The target was the mRNA interferase RelE/StbE from Fodinibius.

Target sequence: MPRSYNVVFSKRARRDIKKMDPDAQAQIIEAAEALAENPRPQSSKPMRGEYKGFWRERTGNYRIIYEIQDQKLVVFVIRAGHRKDIYT

Starting nanobody, numbered sequentially along the chain: QVQLVESVGGLVQPGDSLRLSCAASGPTFSIKNYAWFRQVPGKEREFVSHIYWNGITEYADSVEGRFTISRDSAKRTVYLQMNTLAPEDTAAYYCAASQRTAIIFDEPKDYDSWGQGTLVTVSS

Predicted complex (target, then binder):
Amino acid sequence: MPRSYNVVFSKRARRDIKKMDPDAQAQIIEAAEALAENPRPQSSKPMRGEYKGFWRERTGNYRIIYEIQDQKLVVFVIRAGHRKDIYT
Amino acid sequence: QVQLVESVGGLVQPGDSLRLSCAASGPTFSIKNYAWFRQVPGKEREFVSHIYWNGITEYADSVEGRFTISRDSAKRTVYLQMNTLAPEDTAAYYCAASQRTAIIFDEPKDYDSWGQGTLVTVSS
């Protein structure tokens, strides 16, 4: 069977998502669900600099910053939000 | 449709322990996550605990160290062991389940299925 990851949102990521409107929340959650089945999709890129070791998934105007914990089968989401806001 | 049934709660004294169980029926293979919430009349439903399908757990600050969530996949049952109970733990306790892997675990709206609730009363 294909390996499936758990998706865990950090406290900061939960705050990020909760302040967004319902359609934005749904789009981010759907993208995060897809990461559970494939944590390294073509749409995602490894990050550099202070985010070294993290990945960035793109879904429309939104971004998800996450860590892949292969040993635990966890996608750990640390930030999510609009592309204009994600690094503030 | 997934159905969730909580065990009978109870009336206990401060300092007592109580174990709740929640039996799942129907297409339970699809369940990824379980949680417990509680509600005092007139207040919003409050997150208590969450367990992922791989056994990772989360707790509200108010219960961490006192409550333990666990699951038995073979019995399709989730448990809440409640130790060192205090009057402020008095509430209706609800079992919840989600078929999605990505959820905001402390948001009631992220759960697909809910039990009917069971009353736990801790004497003052």

All structures and changes in binding described here were predicted by computation, and none was measured.

The first variant, T101->K in the binder's CDR3, was predicted to be harmless, ranking about level with the start. Threonine had made a backbone hydrogen bond to the target's helical E33. Lysine kept it, reached S4, A36 and E37, and added a hydrogen bond to S4 and a salt bridge with E37. These gains may have been offset by the cost of desolvating and ordering a long, charged side chain. The starting design remained the parent sequence.

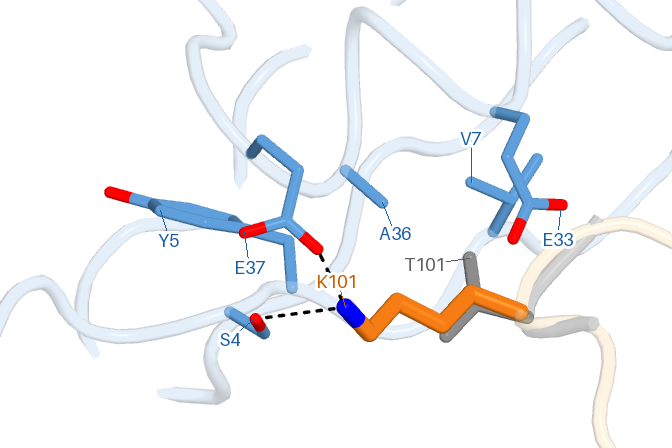
T101->K near the target's S4, E33, A36 and E37, with the old side chain gray, the new one orange and target residues blue. These views use one predicted model apiece and draw its polar contacts as dashes; the discussion ignores those that don't recur across predictions.

The CDR3 pair I104->R/K109->R was predicted to diminish binding greatly and was dropped. I104 had nestled among the target's F9, R14, I17 and I29, while K109 had donated a hydrogen bond to Q25. The model could not place the variant reliably. Putting a positive charge into a largely hydrophobic site beside the target's R14 was a plausible cause, although the two substitutions were not tested separately.

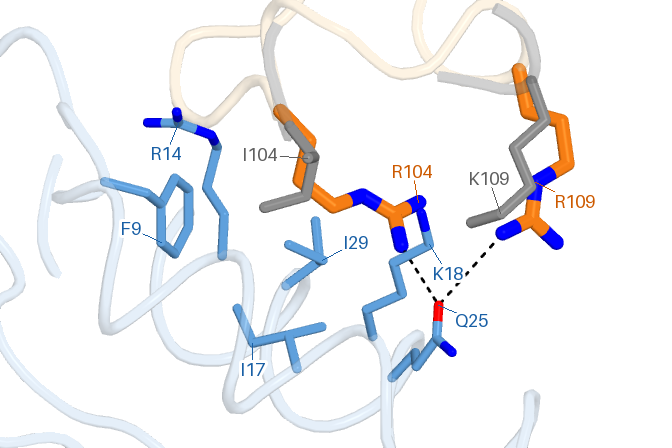
I104->R/K109->R with the target's F9, R14, I17, Q25 and I29.

I103->F/F105->M, also in CDR3, ranked far worse than the parent sequence. I103 had only grazed the target's strand residue F9, and F105 had rested against the helical R14. No dependable arrangement of the complex emerged. A ring at 103 might have crowded the strand, or flexible methionine might have been a poor replacement for an aromatic face against arginine. Neither substitution was kept.

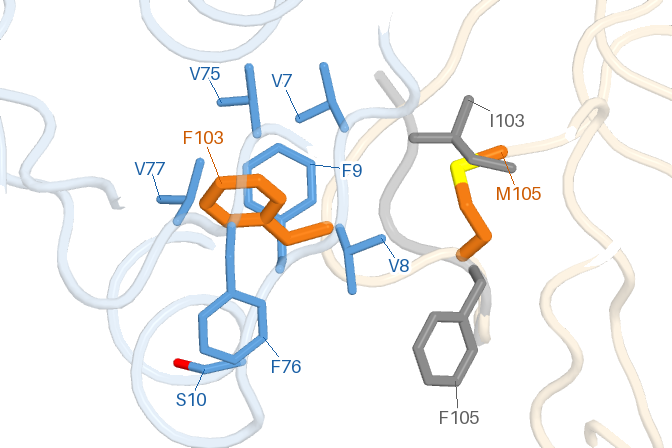
I103->F/F105->M laid onto the earlier design's pose, near the target's V7, V8, F9 and S10.

In CDR2, Y52->N was predicted to be harmful and was set aside. Tyrosine had lain against the target's strand residues N6 and V8. Asparagine formed a hydrogen bond to N6 but gave up that packing, and the binder's E107 also lost its salt bridge with the target's K18. Covering the strand with a broad ring appeared to be worth more than adding a polar contact.

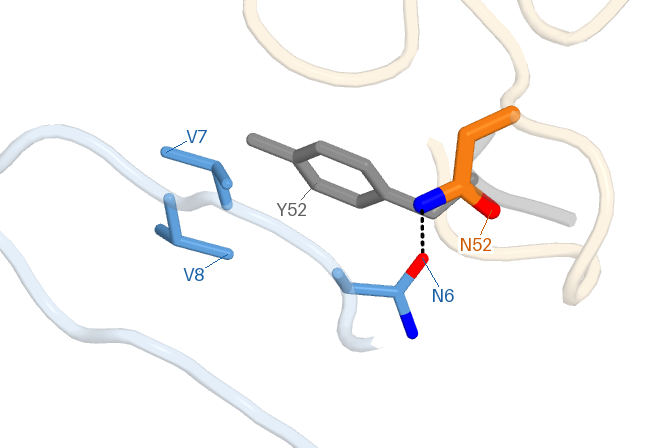
Y52->N beside the target's N6, V7 and V8.

With A102->L in CDR3, the binder was far less likely to bind, by the model. Alanine had sat among the target's V7, F9, A32 and E33, where strand meets helix, with its backbone hydrogen-bonded to E33. The leucine variant had no trustworthy binding geometry. A methyl group probably filled the available space already, so that a larger side chain would push the loop away. Alanine stayed.

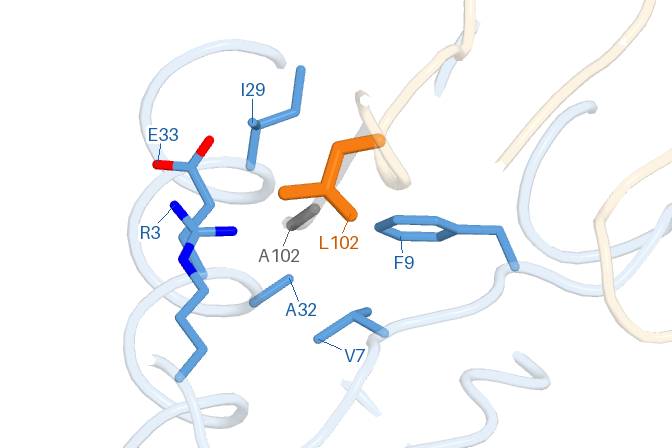
A102->L among the target's V7, F9, I29, A32 and E33.

I103->W was predicted to destabilize the complex severely and was discarded. Isoleucine had made only glancing contact with the target's F9, and with tryptophan the model found no convincing way to dock the binder. Together with the earlier variant carrying phenylalanine here, this suggested that 103 had little tolerance for a bulky ring. A sparse contact did not necessarily mean there was room to grow.

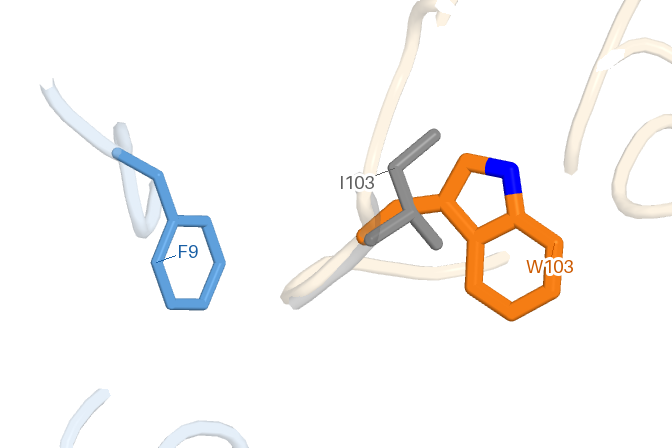
I103->W next to the target's F9.

I104->L was predicted to boost binding. Isoleucine had touched the target's F9, R14, I17 and I29, whereas leucine's steady contacts were with R14 and I17. Elsewhere, the binder's T101 came to rest against the target's V7. The contacts alone did not explain the gain, but leucine branches farther from the backbone and may have let the loop settle more comfortably while keeping the site hydrophobic. This variant became the parent sequence.

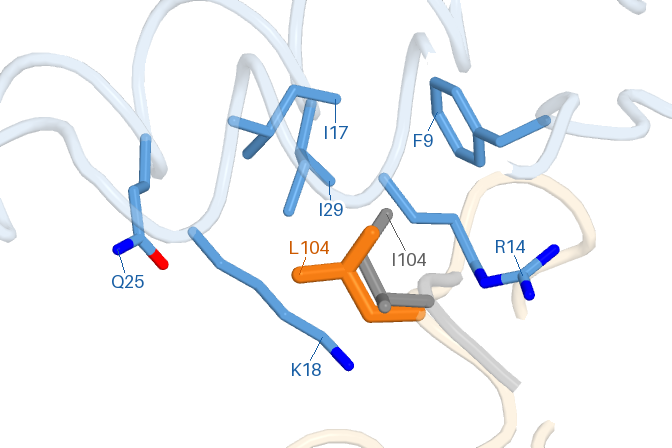
I104->L with the target's F9, R14, I17 and I29.

The CDR3 substitutions D106->S/E107->I ranked far worse and were not retained. D106 had formed a salt bridge with the target's helical K18, and E107 had lain against the same lysine. Serine managed a hydrogen bond to K18, while isoleucine made no lasting contact with the target. Removing both negative charges from this basic patch probably cost electrostatic attraction, though the share due to each substitution was unknown.

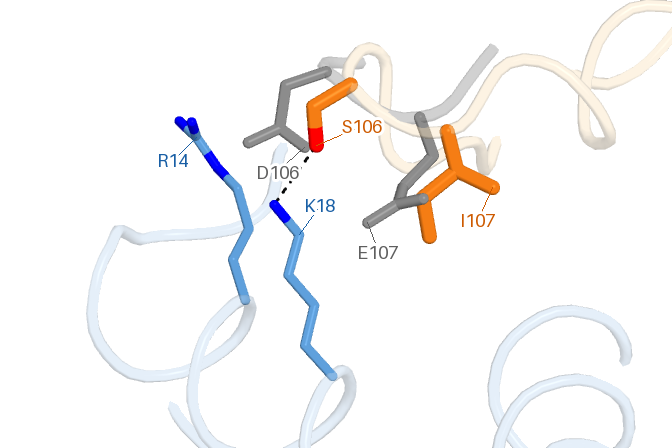
D106->S/E107->I beside the target's R14 and K18.

W53->S/T101->N, spanning CDR2 and CDR3, was predicted to be helpful. Tryptophan had both leaned on and hydrogen-bonded to the target's N6, and serine kept a hydrogen bond with much less bulk. In the parent sequence, T101 had touched N6 and V7 and hydrogen-bonded to the V7 backbone. Asparagine instead engaged the helix, meeting A36 and adding a side-chain hydrogen bond to E33 alongside the existing backbone one. The binder's L104 also gained contact with the target's K18. An amide donor suits a glutamate partner, but neither substitution could be credited alone. Both entered the parent sequence.

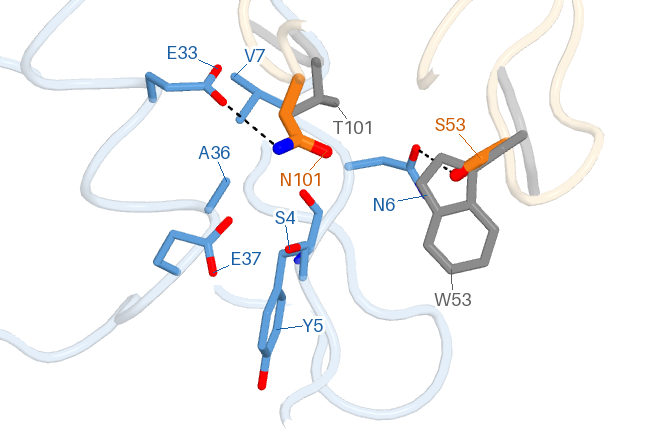
W53->S/T101->N with the target's N6, V7, E33 and A36.

N101->G was predicted to diminish binding sharply. Glycine kept the backbone hydrogen bond to the target's E33 but lost the side-chain bond and the contact with A36, and the neighboring binder residue A102 lost its own backbone bond to E33. The binder's K32 gained a hydrogen bond to the target's S4 and a salt bridge with E37, which did not compensate. Since threonine, lysine and asparagine had all been tolerated, a side chain here probably helped hold the loop in shape. N101 was retained.

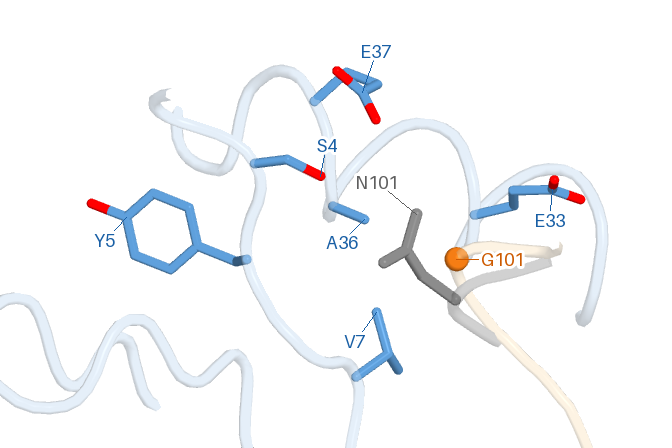
N101->G near the target's S4, E33, A36 and E37.

Next came L104->D, which was predicted to be very harmful. In the current parent sequence, leucine lay against the target's F9, R14, I17 and K18, but the aspartate variant could not be positioned with confidence. Although R14 and K18 are positively charged, their side chains also have long hydrocarbon stretches. Together with F9 and I17, these likely formed a greasy surface on which a short carboxylate was costly to bury. Leucine remained.

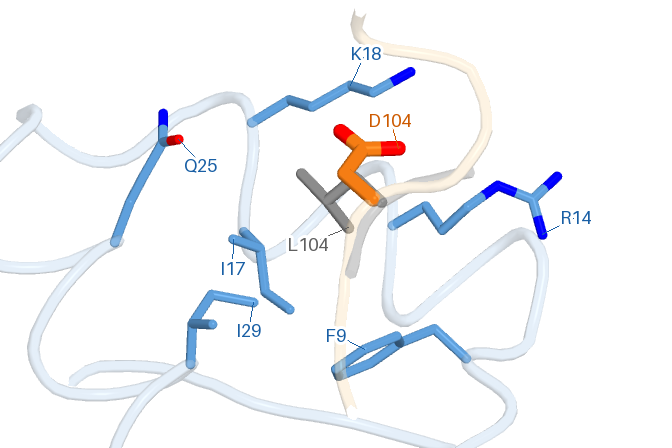
L104->D laid onto the earlier design's pose, among the target's F9, R14, I17 and K18.

D110->H, late in CDR3, was predicted to stabilize the complex. Aspartate had made no persistent contact with the target, whereas histidine settled against the helical I29. A largely neutral ring can cover an exposed hydrophobic side chain better than a carboxylate can, so the substitution plausibly extended the interface at its edge. H110 was carried into the parent sequence.

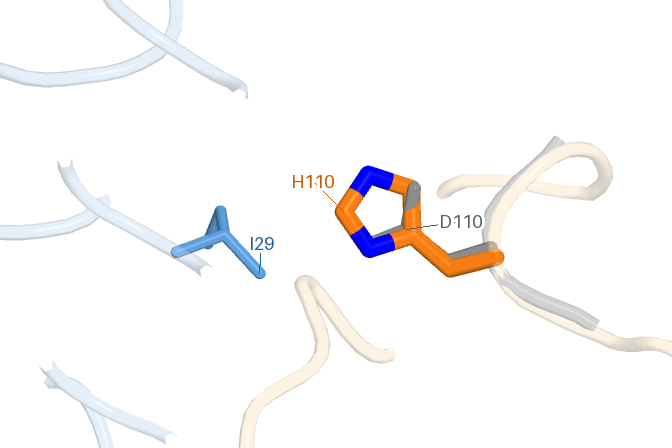
D110->H beside the target's I29.

The CDR2 variant S53->G/N54->I ranked worse and was left behind. Serine's hydrogen bond to the target's N6 gave way to a faint contact from glycine. N54 had rested against N6, and isoleucine kept that contact while also reaching the strand residue V74. The binder's L104, meanwhile, lost touch with the target's F9. The added hydrophobic contact seemed insufficient to repay these losses, although either substitution could have been responsible.

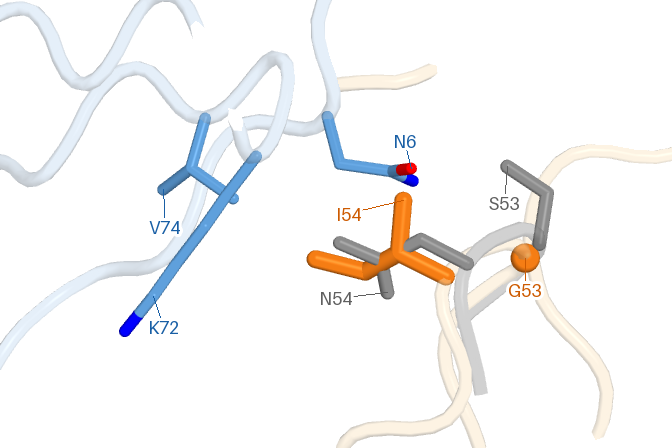
S53->G/N54->I with the target's N6, K72 and V74.

By the model, Y52->V/L104->F made the nanobody much less likely to bind. Y52 had covered the target's N6 and V8, and L104 by now contacted F9, R14, I17, K18 and I29. The variant's placement was too uncertain to read new contacts from it. Valine may have been too small to cover the strand, and phenylalanine too large or rigid for the leucine site, but their effects could not be separated. The parent sequence was unchanged.

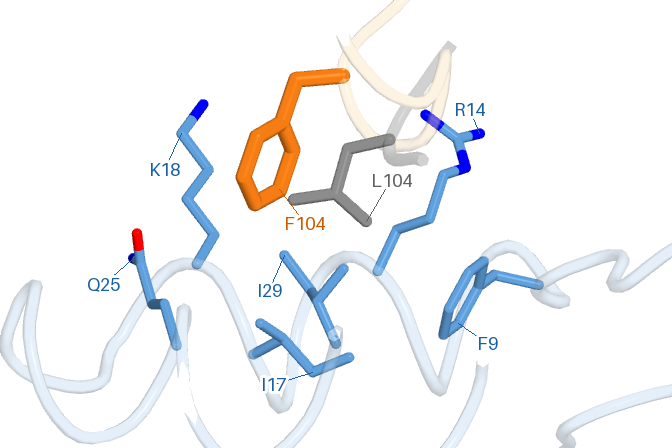
L104->F among the target's F9, R14, I17, K18 and I29.

L104->G ranked far below the parent sequence and was rejected. It removed the side chain that had linked the target's strand at F9 with its helices at R14, I17, K18 and I29, and the model no longer settled on a reliable complex. Glycine would be expected to leave that hydrophobic site empty and also loosen the CDR3 backbone.

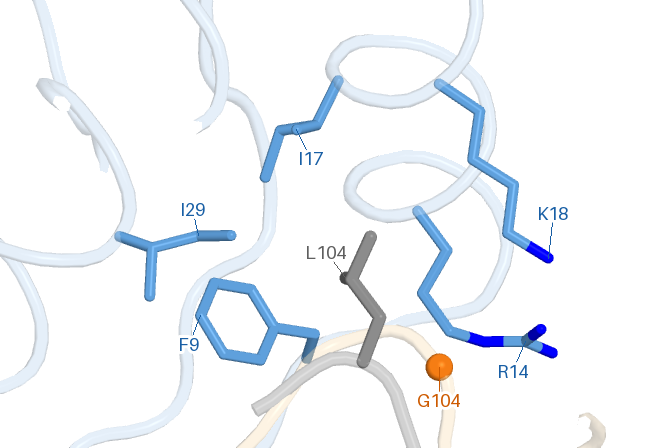
L104->G with the target's F9, R14, I17, K18 and I29.

For L104->W, the prediction was a large loss of binding, so leucine stayed. In place of leucine's fit among the target's F9, R14, I17, K18 and I29, there was no credible docked structure. Hydrophobicity alone was apparently not enough, and the indole was probably too big. Taken together, the variants at 104 pointed to a site suited to a medium-sized aliphatic side chain.

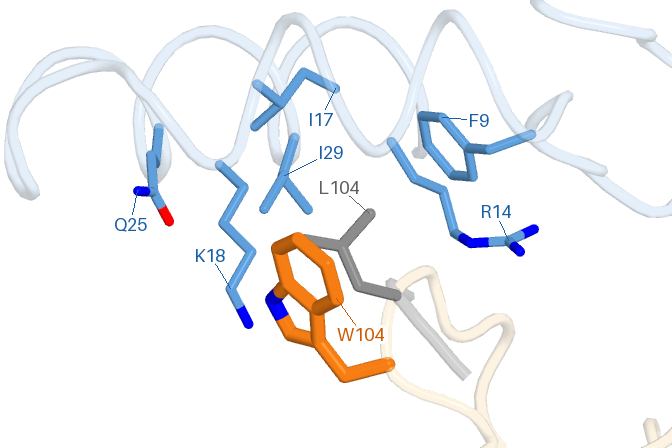
L104->W among the target's F9, R14, I17, K18 and I29.

I103->E was predicted to diminish binding and was not adopted. Like isoleucine, glutamate just brushed the target's F9, and the binder's N101 gained a backbone-to-backbone hydrogen bond with the target's V7. These contacts did not account for the decline. Because both the aromatic and the charged replacements fared worse, isoleucine may have served mainly to support the loop's own shape.

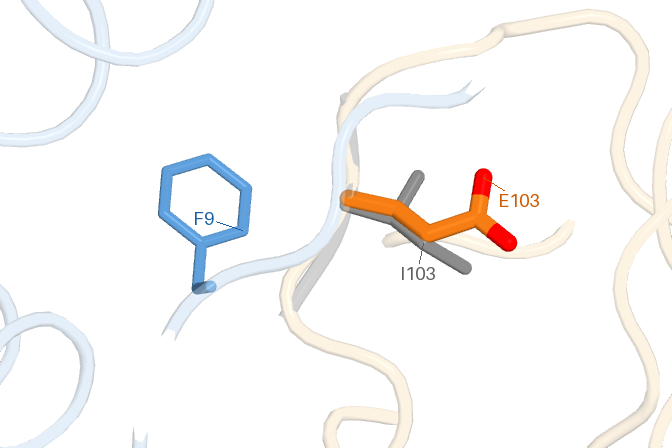
I103->E next to the target's F9.

The best design overall was the parent sequence established by D110->H. It carried W53->S, T101->N, I104->L and D110->H, and it ranked far better than the start, with a confidently predicted interface.

Final sequence: QVQLVESVGGLVQPGDSLRLSCAASGPTFSIKNYAWFRQVPGKEREFVSHIYSNGITEYADSVEGRFTISRDSAKRTVYLQMNTLAPEDTAAYYCAASQRNAILFDEPKHYDSWGQGTLVTVSS

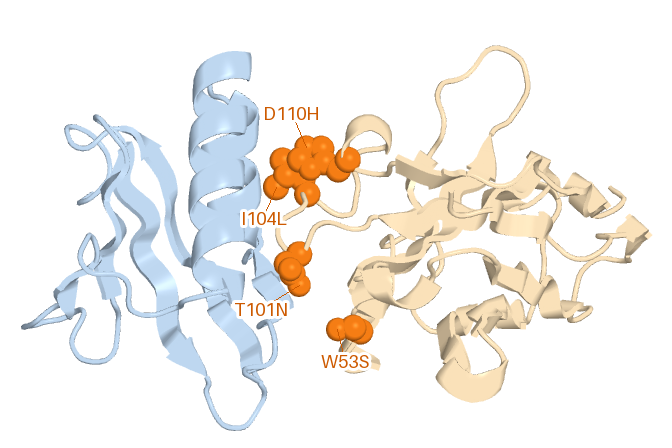
The whole final complex, with the target pale blue, the binder pale orange and the side chains that differ from the start as orange spheres.

The predictions favored a binder whose CDR3 fitted closely between the target's strand and helices. At its center were a very small side chain at 102, against the target's V7, F9, A32 and E33, and a medium aliphatic one at 104, best leucine, against F9, R14, I17, K18 and I29. Isoleucine was the preferred residue between them at 103. Asparagine at 101 hydrogen-bonded to the target's E33, and histidine at 110 covered I29.

Around this core, the favored design matched the target's charges, with the binder's D106 and E107 near K18 and its R100 paired with E30, while F105 rested against R14. In CDR2, the model preferred tyrosine at 52 over the target's N6 and V8, accompanied by the small polar S53 and N54 at N6.

The predictions argued against added bulk at 102, aromatic rings or glutamate at 103, and charged, aromatic or absent side chains at 104. They also disfavored glycine at 101, a smaller residue at 52, and removing the acidic pair at 106 and 107. Extra contacts alone did not ensure better predicted binding, and the close fit of the central loop appeared to matter most.